The target was 6-phosphogluconolactonase from Lactiplantibacillus plantarum.

Target sequence: MQEDHIHEMTMENYSIFNQQIEDAGGLDLMLLGLGSDGHFCGNMPLVTKFESLSYEAEITEEYPWYGVFADIYKAYDQPVARSSVTMGPLSVLKAKEVLLIVSGASKAEALDRLSNGPITEEFPASVLRLHSNITVIADEDALQLID

Starting minibinder sequence: MFIRVKKKGILIFQFNSPEEAKKELSSKNYESFDDTALEEIKEKLKKRKGDGLLIAVAFEDEELRRKILKLLKELIEKDEKDKNERKEVILNRF

Folding the sequences together gives this model.
């Protein structure tokens, strides 16, 4: 088994993960998707601070993105957790290389906004435009709003 | 700032490097988006050498995520048999 090479970020370990990454020589490759609302990893609108490393964020019905988590937990037949842990924007920006993988028409507006809109915490993925080594892979459906 | 290289169905590009955008795609005949993504991951990992590779996966499309993790596990097995660099994977649920 290769499970000793696979490390999940958890409520118990997230606070030391960034130091462990630096001790191991830095994050070589970050593989990301793009949320229709601009989230990446667990960096959601209204919660995200661009200077954050790994952090815990509360999940409440008061947020417009609550449905994202509700859909995920429903797919796993589990109750919605009260919080999530994630690599923050600064953690991701420190990666040596980022690969952003975007598929489907439902992502077209987000990808256009990422490419052409302002860099703002209200659209967390917009910060990825500041990364010096990011590659985007997208299909025609996702690209339909970009000339 | 961005250069889009059109290829049937799939585009690979860089936000801040037009020269990198020009070199993707033209040499690849991929039948699916998933296969294209998997090959790009393999190519980026081939370019990186050192005492170990640390890879983070925060990708929520379950079908492609599963394929990505399978690829990474296969590469870990190969490295162990070849006594080469360790690959370490960090999973962030999203």
């Amino acid at each position: 088994m290769q499970e000793d090479h696979i490390h999940e970020m958890t409520m118990e370990n997230y606070s030391i993960f960034n130091q462990q990454i630096e001790d191991a020589g830095g994050l070589d490759l970050m593989l990301l998707g793009l949320g229709s609302d601009g989230h990446f990893c667990g960096n959601m609108p209204l919660v995200t601070k661009f200077e954050s490393l790994s952090y815990e964020a509360e999940i409440t019905e008061e947020y417009p993105w609550y449905g994202v988590f509700a859909d995920i937990y429903k797919a796993y037949d589990q109750p919605v957790a009260r919080s999530s842990v994630t690599m923050g924007p600064l953690s991701v920006l420190k990666a040596k290389e980022v690969l952003l993988i975007v598929s489907g028409a439902s992502k077209a507006e987000a990808l256009d906004r990422l490419s052409n809109g302002p860099i703002t915490e209200e659209f967390p993925a917009s910060v990825l435009r500041l990364h010096s080594n990011i590659t985007v892979i997208a299909d025609e459906d996702a690209l339909q709003l970009i000339d | 700032m961005f250069i889009r290289v059109k290829k049937k169905g799939i585009l690979i590009f860089q936000f801040n490097s037009p020269e990198e955008a020009k070199k993707e795609l033209s040499s690849k005949n991929y039948e699916s988006f998933d296969d294209t993504a998997l090959e790009e991951i393999k190519e980026k990992l081939k370019k990186r050498k050192g005492d170990g590779l640390l890879i983070a996966v925060a990708f929520e499309d379950e079908e492609l995520r599963r394929k990505i993790l399978k690829l990474l596990k296969e590469l870990i097995e190969k490295d162990e048999k070849d006594k080469n660099e360790r690959k370490e994977v960090i999973l962030n649920r999203f």

All structures and binding changes described here were computed, not measured in the lab.

## Variant 1

Replacing binder Glu40 with Asp and Glu77 with Gln gave a large predicted loss against the starting design, which remained the current lead. Helical Glu40 had rested against target Leu99 and Ile137, and Glu77 had hydrogen-bonded to target Gln2. The variant could not be placed reliably on the target. Aspartate's shorter reach and poorer fit in helices may have contributed, but neither replacement was tested alone.

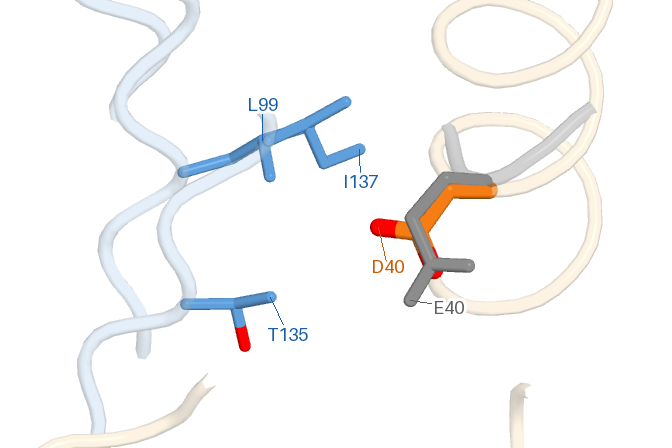
Binder Glu40 to Asp near target Leu99, Thr135 and Ile137, with the old side chain gray, the new one orange and target residues blue. These views use one predicted model apiece and draw its polar contacts as dashes; the text follows the consensus of the predictions, so the two can differ.

## Variant 2

Binder Ala58 to Met with Asn92 to Trp was predicted to be neutral, and neither was kept. Met58 preserved its strand's backbone pairing with target Leu31 and reached target Leu32 and Met87. Trp92 met target Cys41 and Gly42 but gave up hydrogen bonds to target Thr86 and Met87. The added packing may have merely offset the lost polar contacts.

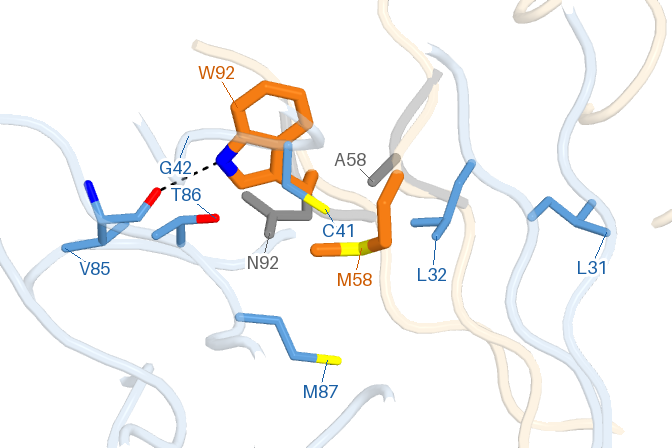
Binder Ala58 to Met and Asn92 to Trp among target Leu32, Cys41, Thr86 and Met87.

## Variant 3

The calculation strongly disfavored the next pair of binder replacements, Asn16 to Asp and Ile55 to Ala. Asn16, in a loop, had hydrogen-bonded to the backbone of target Arg129, while strand residue Ile55 had leaned on target Leu31. No dependable bound arrangement emerged. Losing either the amide's hydrogen-bond donor or the isoleucine's bulk could have been responsible.

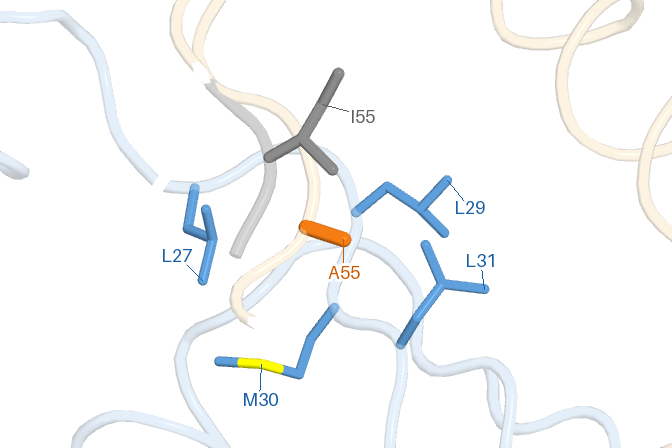
Binder Ile55 to Ala beside target Leu27, Leu29, Met30 and Leu31.

## Variant 4

With the loop replacements Gly52 to Glu and Phe59 to Ile, the binder was predicted to bind more tightly and became the current lead. Glu52 only grazed target Gln20 and Asp28. Ile59 stayed against target Leu32 but left target Gly33 and Ile101, and binder Leu64 took over the Ile101 contact. The smaller side chain may have allowed better local packing, although Glu52 could also have contributed.

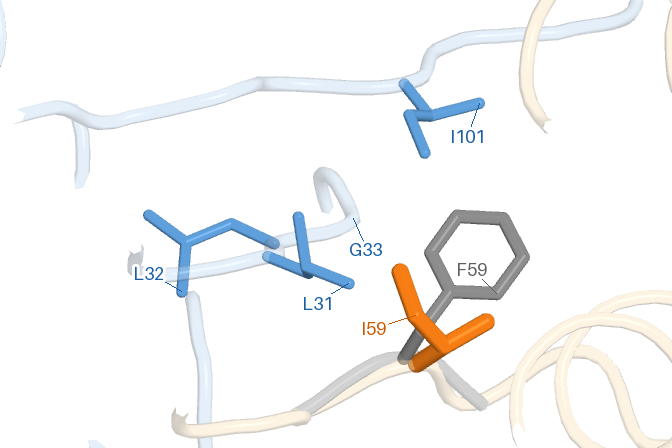
Binder Phe59 to Ile near target Leu31, Leu32, Gly33 and Ile101.

## Variant 5

Binder Ile76 to Val and Val89 to His were together computed to be unfavorable. Val89 had paired its backbone with target His5 and His7 and laid its side chain on target Ile6, whereas His89 hardly reached this segment. Helical Val76 also lost touch with Ile6. Valine suits a strand, so replacing it may have loosened the pairing.

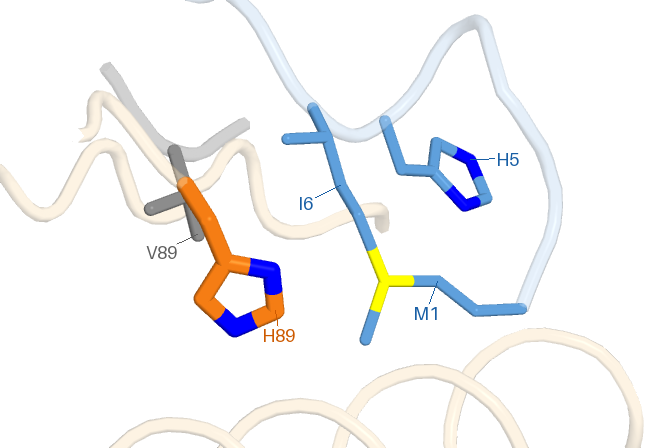
Binder Val89 to His near target Met1, His5 and Ile6.

## Variant 6

Glu40 to Pro and Leu45 to Phe, both in the binder's second helix, were predicted to be highly deleterious. Pro40 retained target Ile137 but not Leu99, and Phe45 failed to maintain leucine's contact with target Leu29. Binder Lys44 also lost its hydrogen bond to target Thr135. Proline lacks the backbone hydrogen that a helix relies on and may have distorted this one.

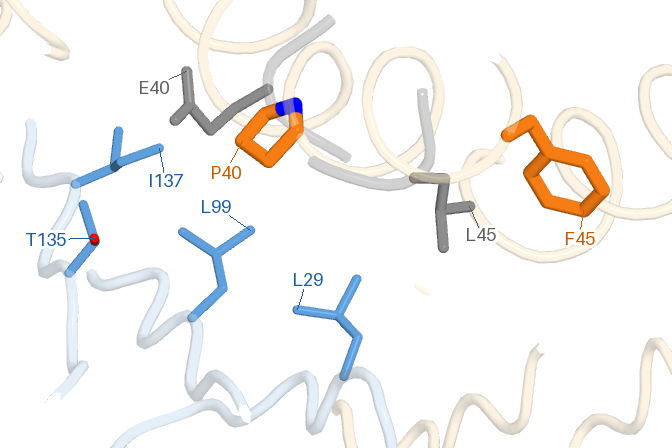
Binder Glu40 to Pro and Leu45 to Phe near target Leu29, Leu99, Thr135 and Ile137.

## Variant 7

Binder Val5 to Ala and Lys73 to Arg brought a predicted gain, and both were carried forward. Strand position 5 had no lasting target contact in either form. Helical Arg73 kept lysine's contact with target Ile6 but not Gln2, while binder Ile12 settled against target Ile137. These small changes did not clearly explain the gain.

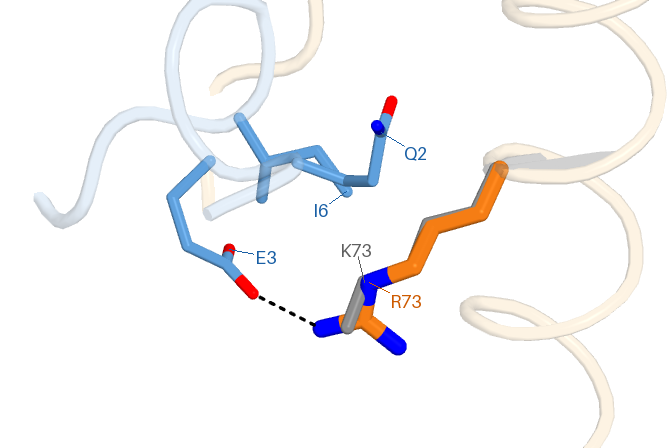
Binder Lys73 to Arg beside target Gln2, Glu3 and Ile6.

## Variant 8

With Met1 to Phe and Arg48 to Tyr, the binder was predicted to bind more weakly than the current lead. Loop residue Arg48 had formed a salt bridge with target Asp28, despite lying near positively charged target Lys96. Tyr48 instead hydrogen-bonded to target Glu97, which also gained a salt bridge from binder Lys47. These may not have made up for the Asp28 pairing. Position 1 had little target contact either way.

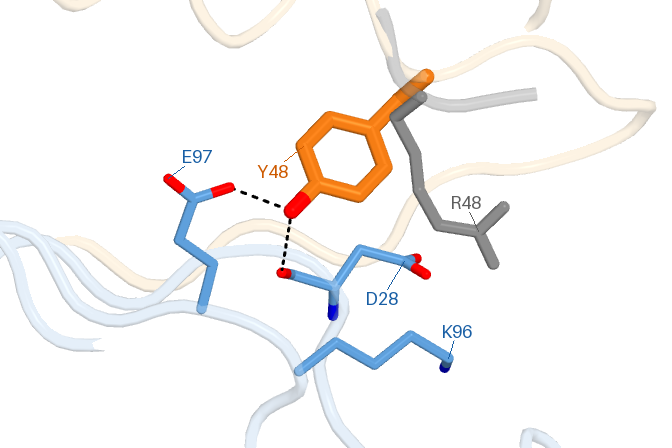
Binder Arg48 to Tyr near target Asp28, Lys96 and Glu97.

## Variant 9

Binder Val89 to Gln with Arg93 to Lys produced a large predicted loss. Gln89 lost the backbone pairing with target His5 and His7, and Lys93 lost arginine's hydrogen bond to target Tyr76. The binder shifted, also breaking backbone bonds to target Ala138 and Glu140. As with histidine, a polar residue at 89 seemed a poor neighbor for target Ile6.

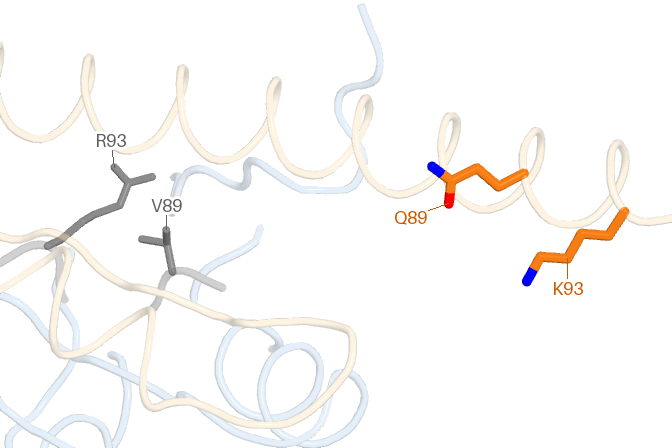
Binder Val89 to Gln and Arg93 to Lys, with the old binder superimposed on the new pose.

## Variant 10

Binder Gly9 to Tyr and Leu45 to Phe were disfavored by the calculation. Tyr9 preserved its loop's backbone hydrogen bond with target Glu140, but Phe45 again came away from target Leu29. The repetition suggested that leucine fitted there better than a rigid ring, though Phe45 was never tested alone.

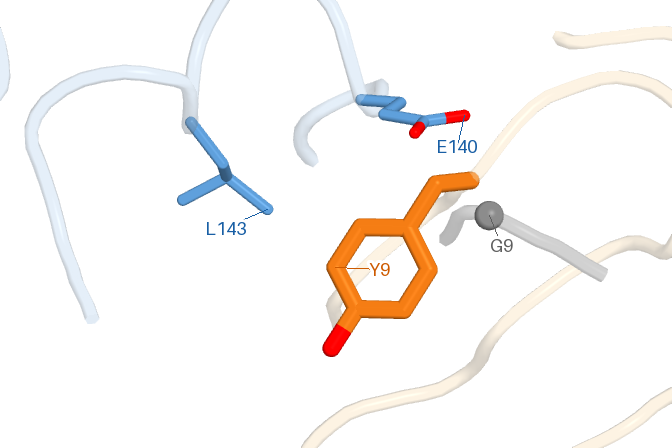
Binder Gly9 to Tyr beside target Glu140 and Leu143.

## Variant 11

Combining binder Phe33 to Tyr with Arg73 to Gln was computed to be unfavorable. Helical Tyr33 kept most of the ring's contacts, including target Ile101 and Ile137, and hydrogen-bonded to the backbone of target Val102. Gln73 moved from target Ile6 to Gln2. Burying a hydroxyl, or removing a positive charge near the target's acidic N-terminus, may have cost more than the new bond returned.

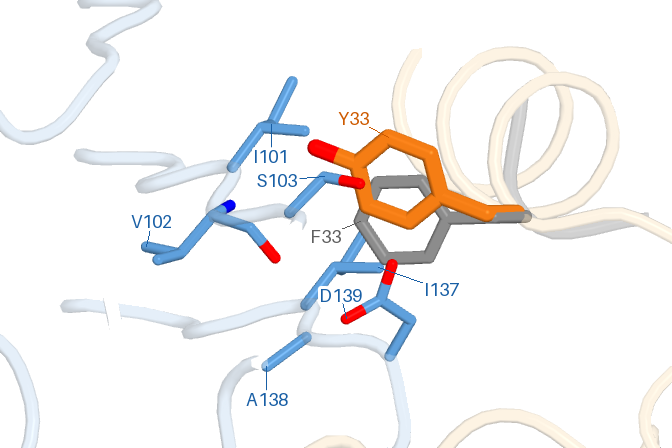
Binder Phe33 to Tyr among target Ile101, Val102, Ser103 and Ile137.

## Variant 12

Binder Ile41 to Thr and Glu88 to Pro were predicted to be strongly deleterious. Helical Thr41 still touched target Leu31, though with a less hydrophobic side chain. Pro88 lost glutamate's hydrogen bonds to target His5 and His7, neighboring binder Val89 left target Ile6, and the binder changed position. Proline plausibly disrupted this strand.

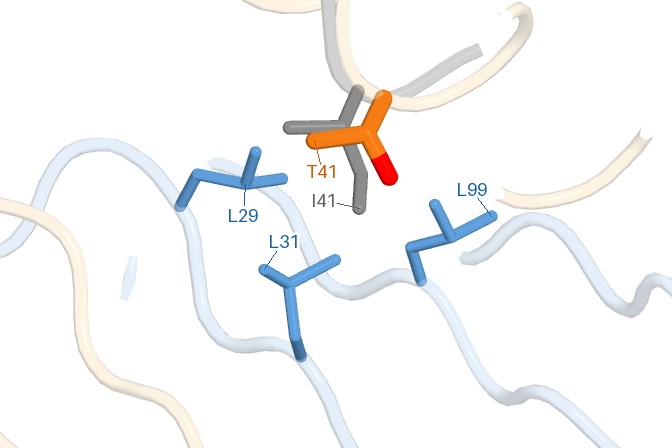
Binder Ile41 to Thr near target Leu29, Leu31 and Leu99.

## Variant 13

The binder strand replacements Gln14 to Asn and Leu53 to Val left predicted binding essentially unchanged and were not adopted. The shorter Asn14 lost the hydrogen bond to target Thr135, while Val53 still rested on target Asp28. That hydrogen bond appeared dispensable in this setting.

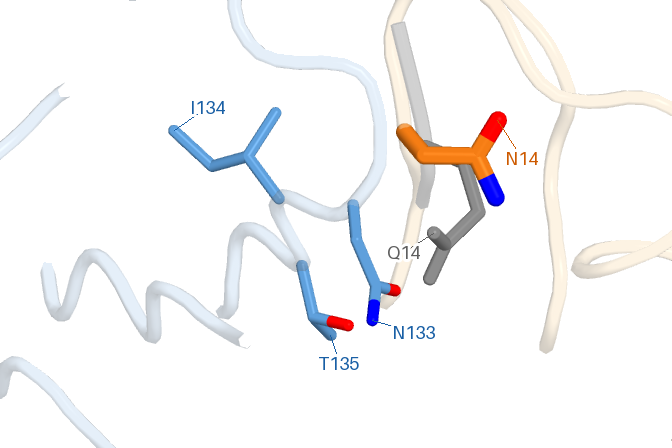
Binder Gln14 to Asn beside target Asn133, Ile134 and Thr135.

## Variant 14

Binder Lys8 to Asn with Glu80 to Lys was favored by the calculation and became the current lead. Loop position 8 had no persistent target contact before or after. Helical Glu80 had only brushed target Gln2 and His5, whereas Lys80 formed a salt bridge with target Asp4. Reversing the charge beside this acidic stretch was a plausible cause, although its effect was not separated from that of Asn8.

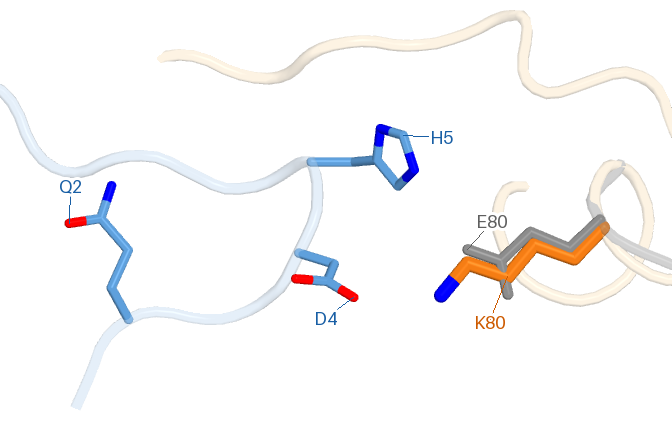
Binder Glu80 to Lys near target Gln2, Asp4 and His5.

## Variant 15

With Phe15 to Ser and Ile90 to Thr, the binder was predicted to bind far more weakly. Loop residue Phe15 had nestled among target Leu114, Ser115, Arg129, Ile134 and Val136, and serine held none of them. Strand residue Thr90 retained target Phe17 but lost Met9 and Ile21. Both replacements stripped nonpolar surface from largely hydrophobic patches, which probably explained the loss.

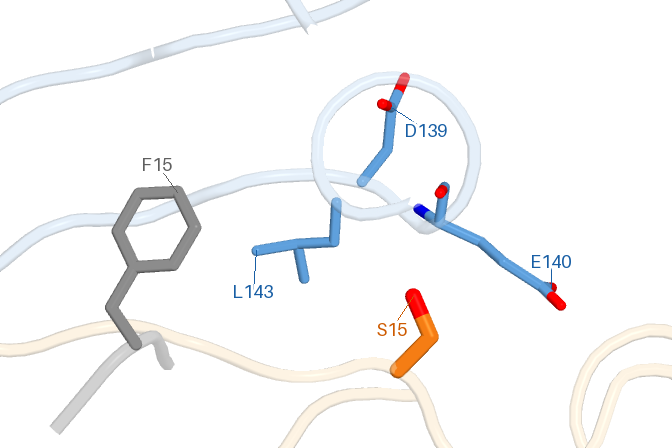
Binder Phe15 to Ser, with the old binder superimposed on the new pose, near target Asp139, Glu140 and Leu143.

## Variant 16

Binder Leu11 to Val and Glu88 to Val gave a predicted loss, so the current lead stood. Val11 preserved both its strand's pairing with target Ala138 and the contact with target Leu143. Val88, however, could not reproduce glutamate's hydrogen bonds to target His5 and His7. Alongside the proline result, this suggested that position 88 needed a polar partner for those histidines.

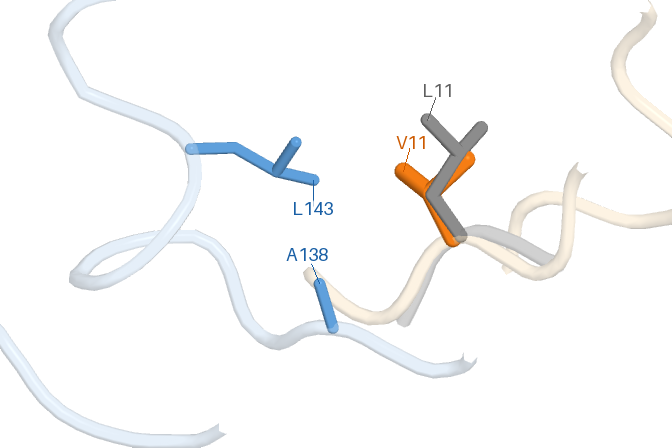
Binder Leu11 to Val beside target Ala138 and Leu143.

## The final design

Variant 14 was the best overall and was predicted to bind far more tightly than the starting design. It carried Val5 to Ala, Lys8 to Asn, Gly52 to Glu, Phe59 to Ile, Lys73 to Arg and Glu80 to Lys.

Final sequence: MFIRAKKNGILIFQFNSPEEAKKELSSKNYESFDDTALEEIKEKLKKRKGDELLIAVAIEDEELRRKILKLLRELIEKDKKDKNERKEVILNRF

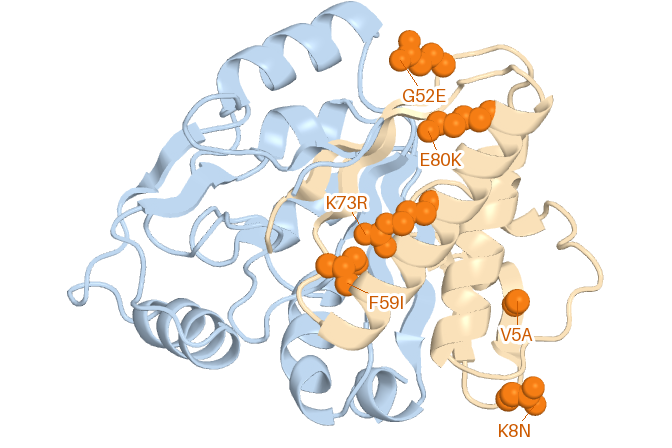
The final complex, with the target pale blue, the binder pale orange and side chains that differ from the start as orange spheres.

The predictions favored a binder anchored by backbone pairing: binder Leu11 and Phe13 with target Ala138 and Val136, binder Leu54, Ala56 and Ala58 along target Asp28 to Gly33, and binder Val89 and Leu91 along target His5 to Met9. Around this framework they favored hydrophobic binder side chains, with Phe15 by target Leu114 and Val136, Phe33 over target Ile101 and Ile137, Leu45 on target Leu29, Ile59 on target Leu32, Val89 on target Ile6 and Ile90 by target Phe17 and Ile21.

At polar sites, the calculations preferred complementary partners. In the final model, binder Arg48, Arg73 and Lys80 formed salt bridges with target Asp28, Glu3 and Asp4, respectively, and binder Glu88 hydrogen-bonded to target His5 and His7.

The predictions argued against proline in the contacting helix or strand, aspartate at binder position 40, polar residues at 15, 89 and 90, and aromatic rings at 45 and 48. Because every variant paired two replacements, these preferences remained inferences, best supported at 45, 88 and 89, where separate variants lost the same contacts.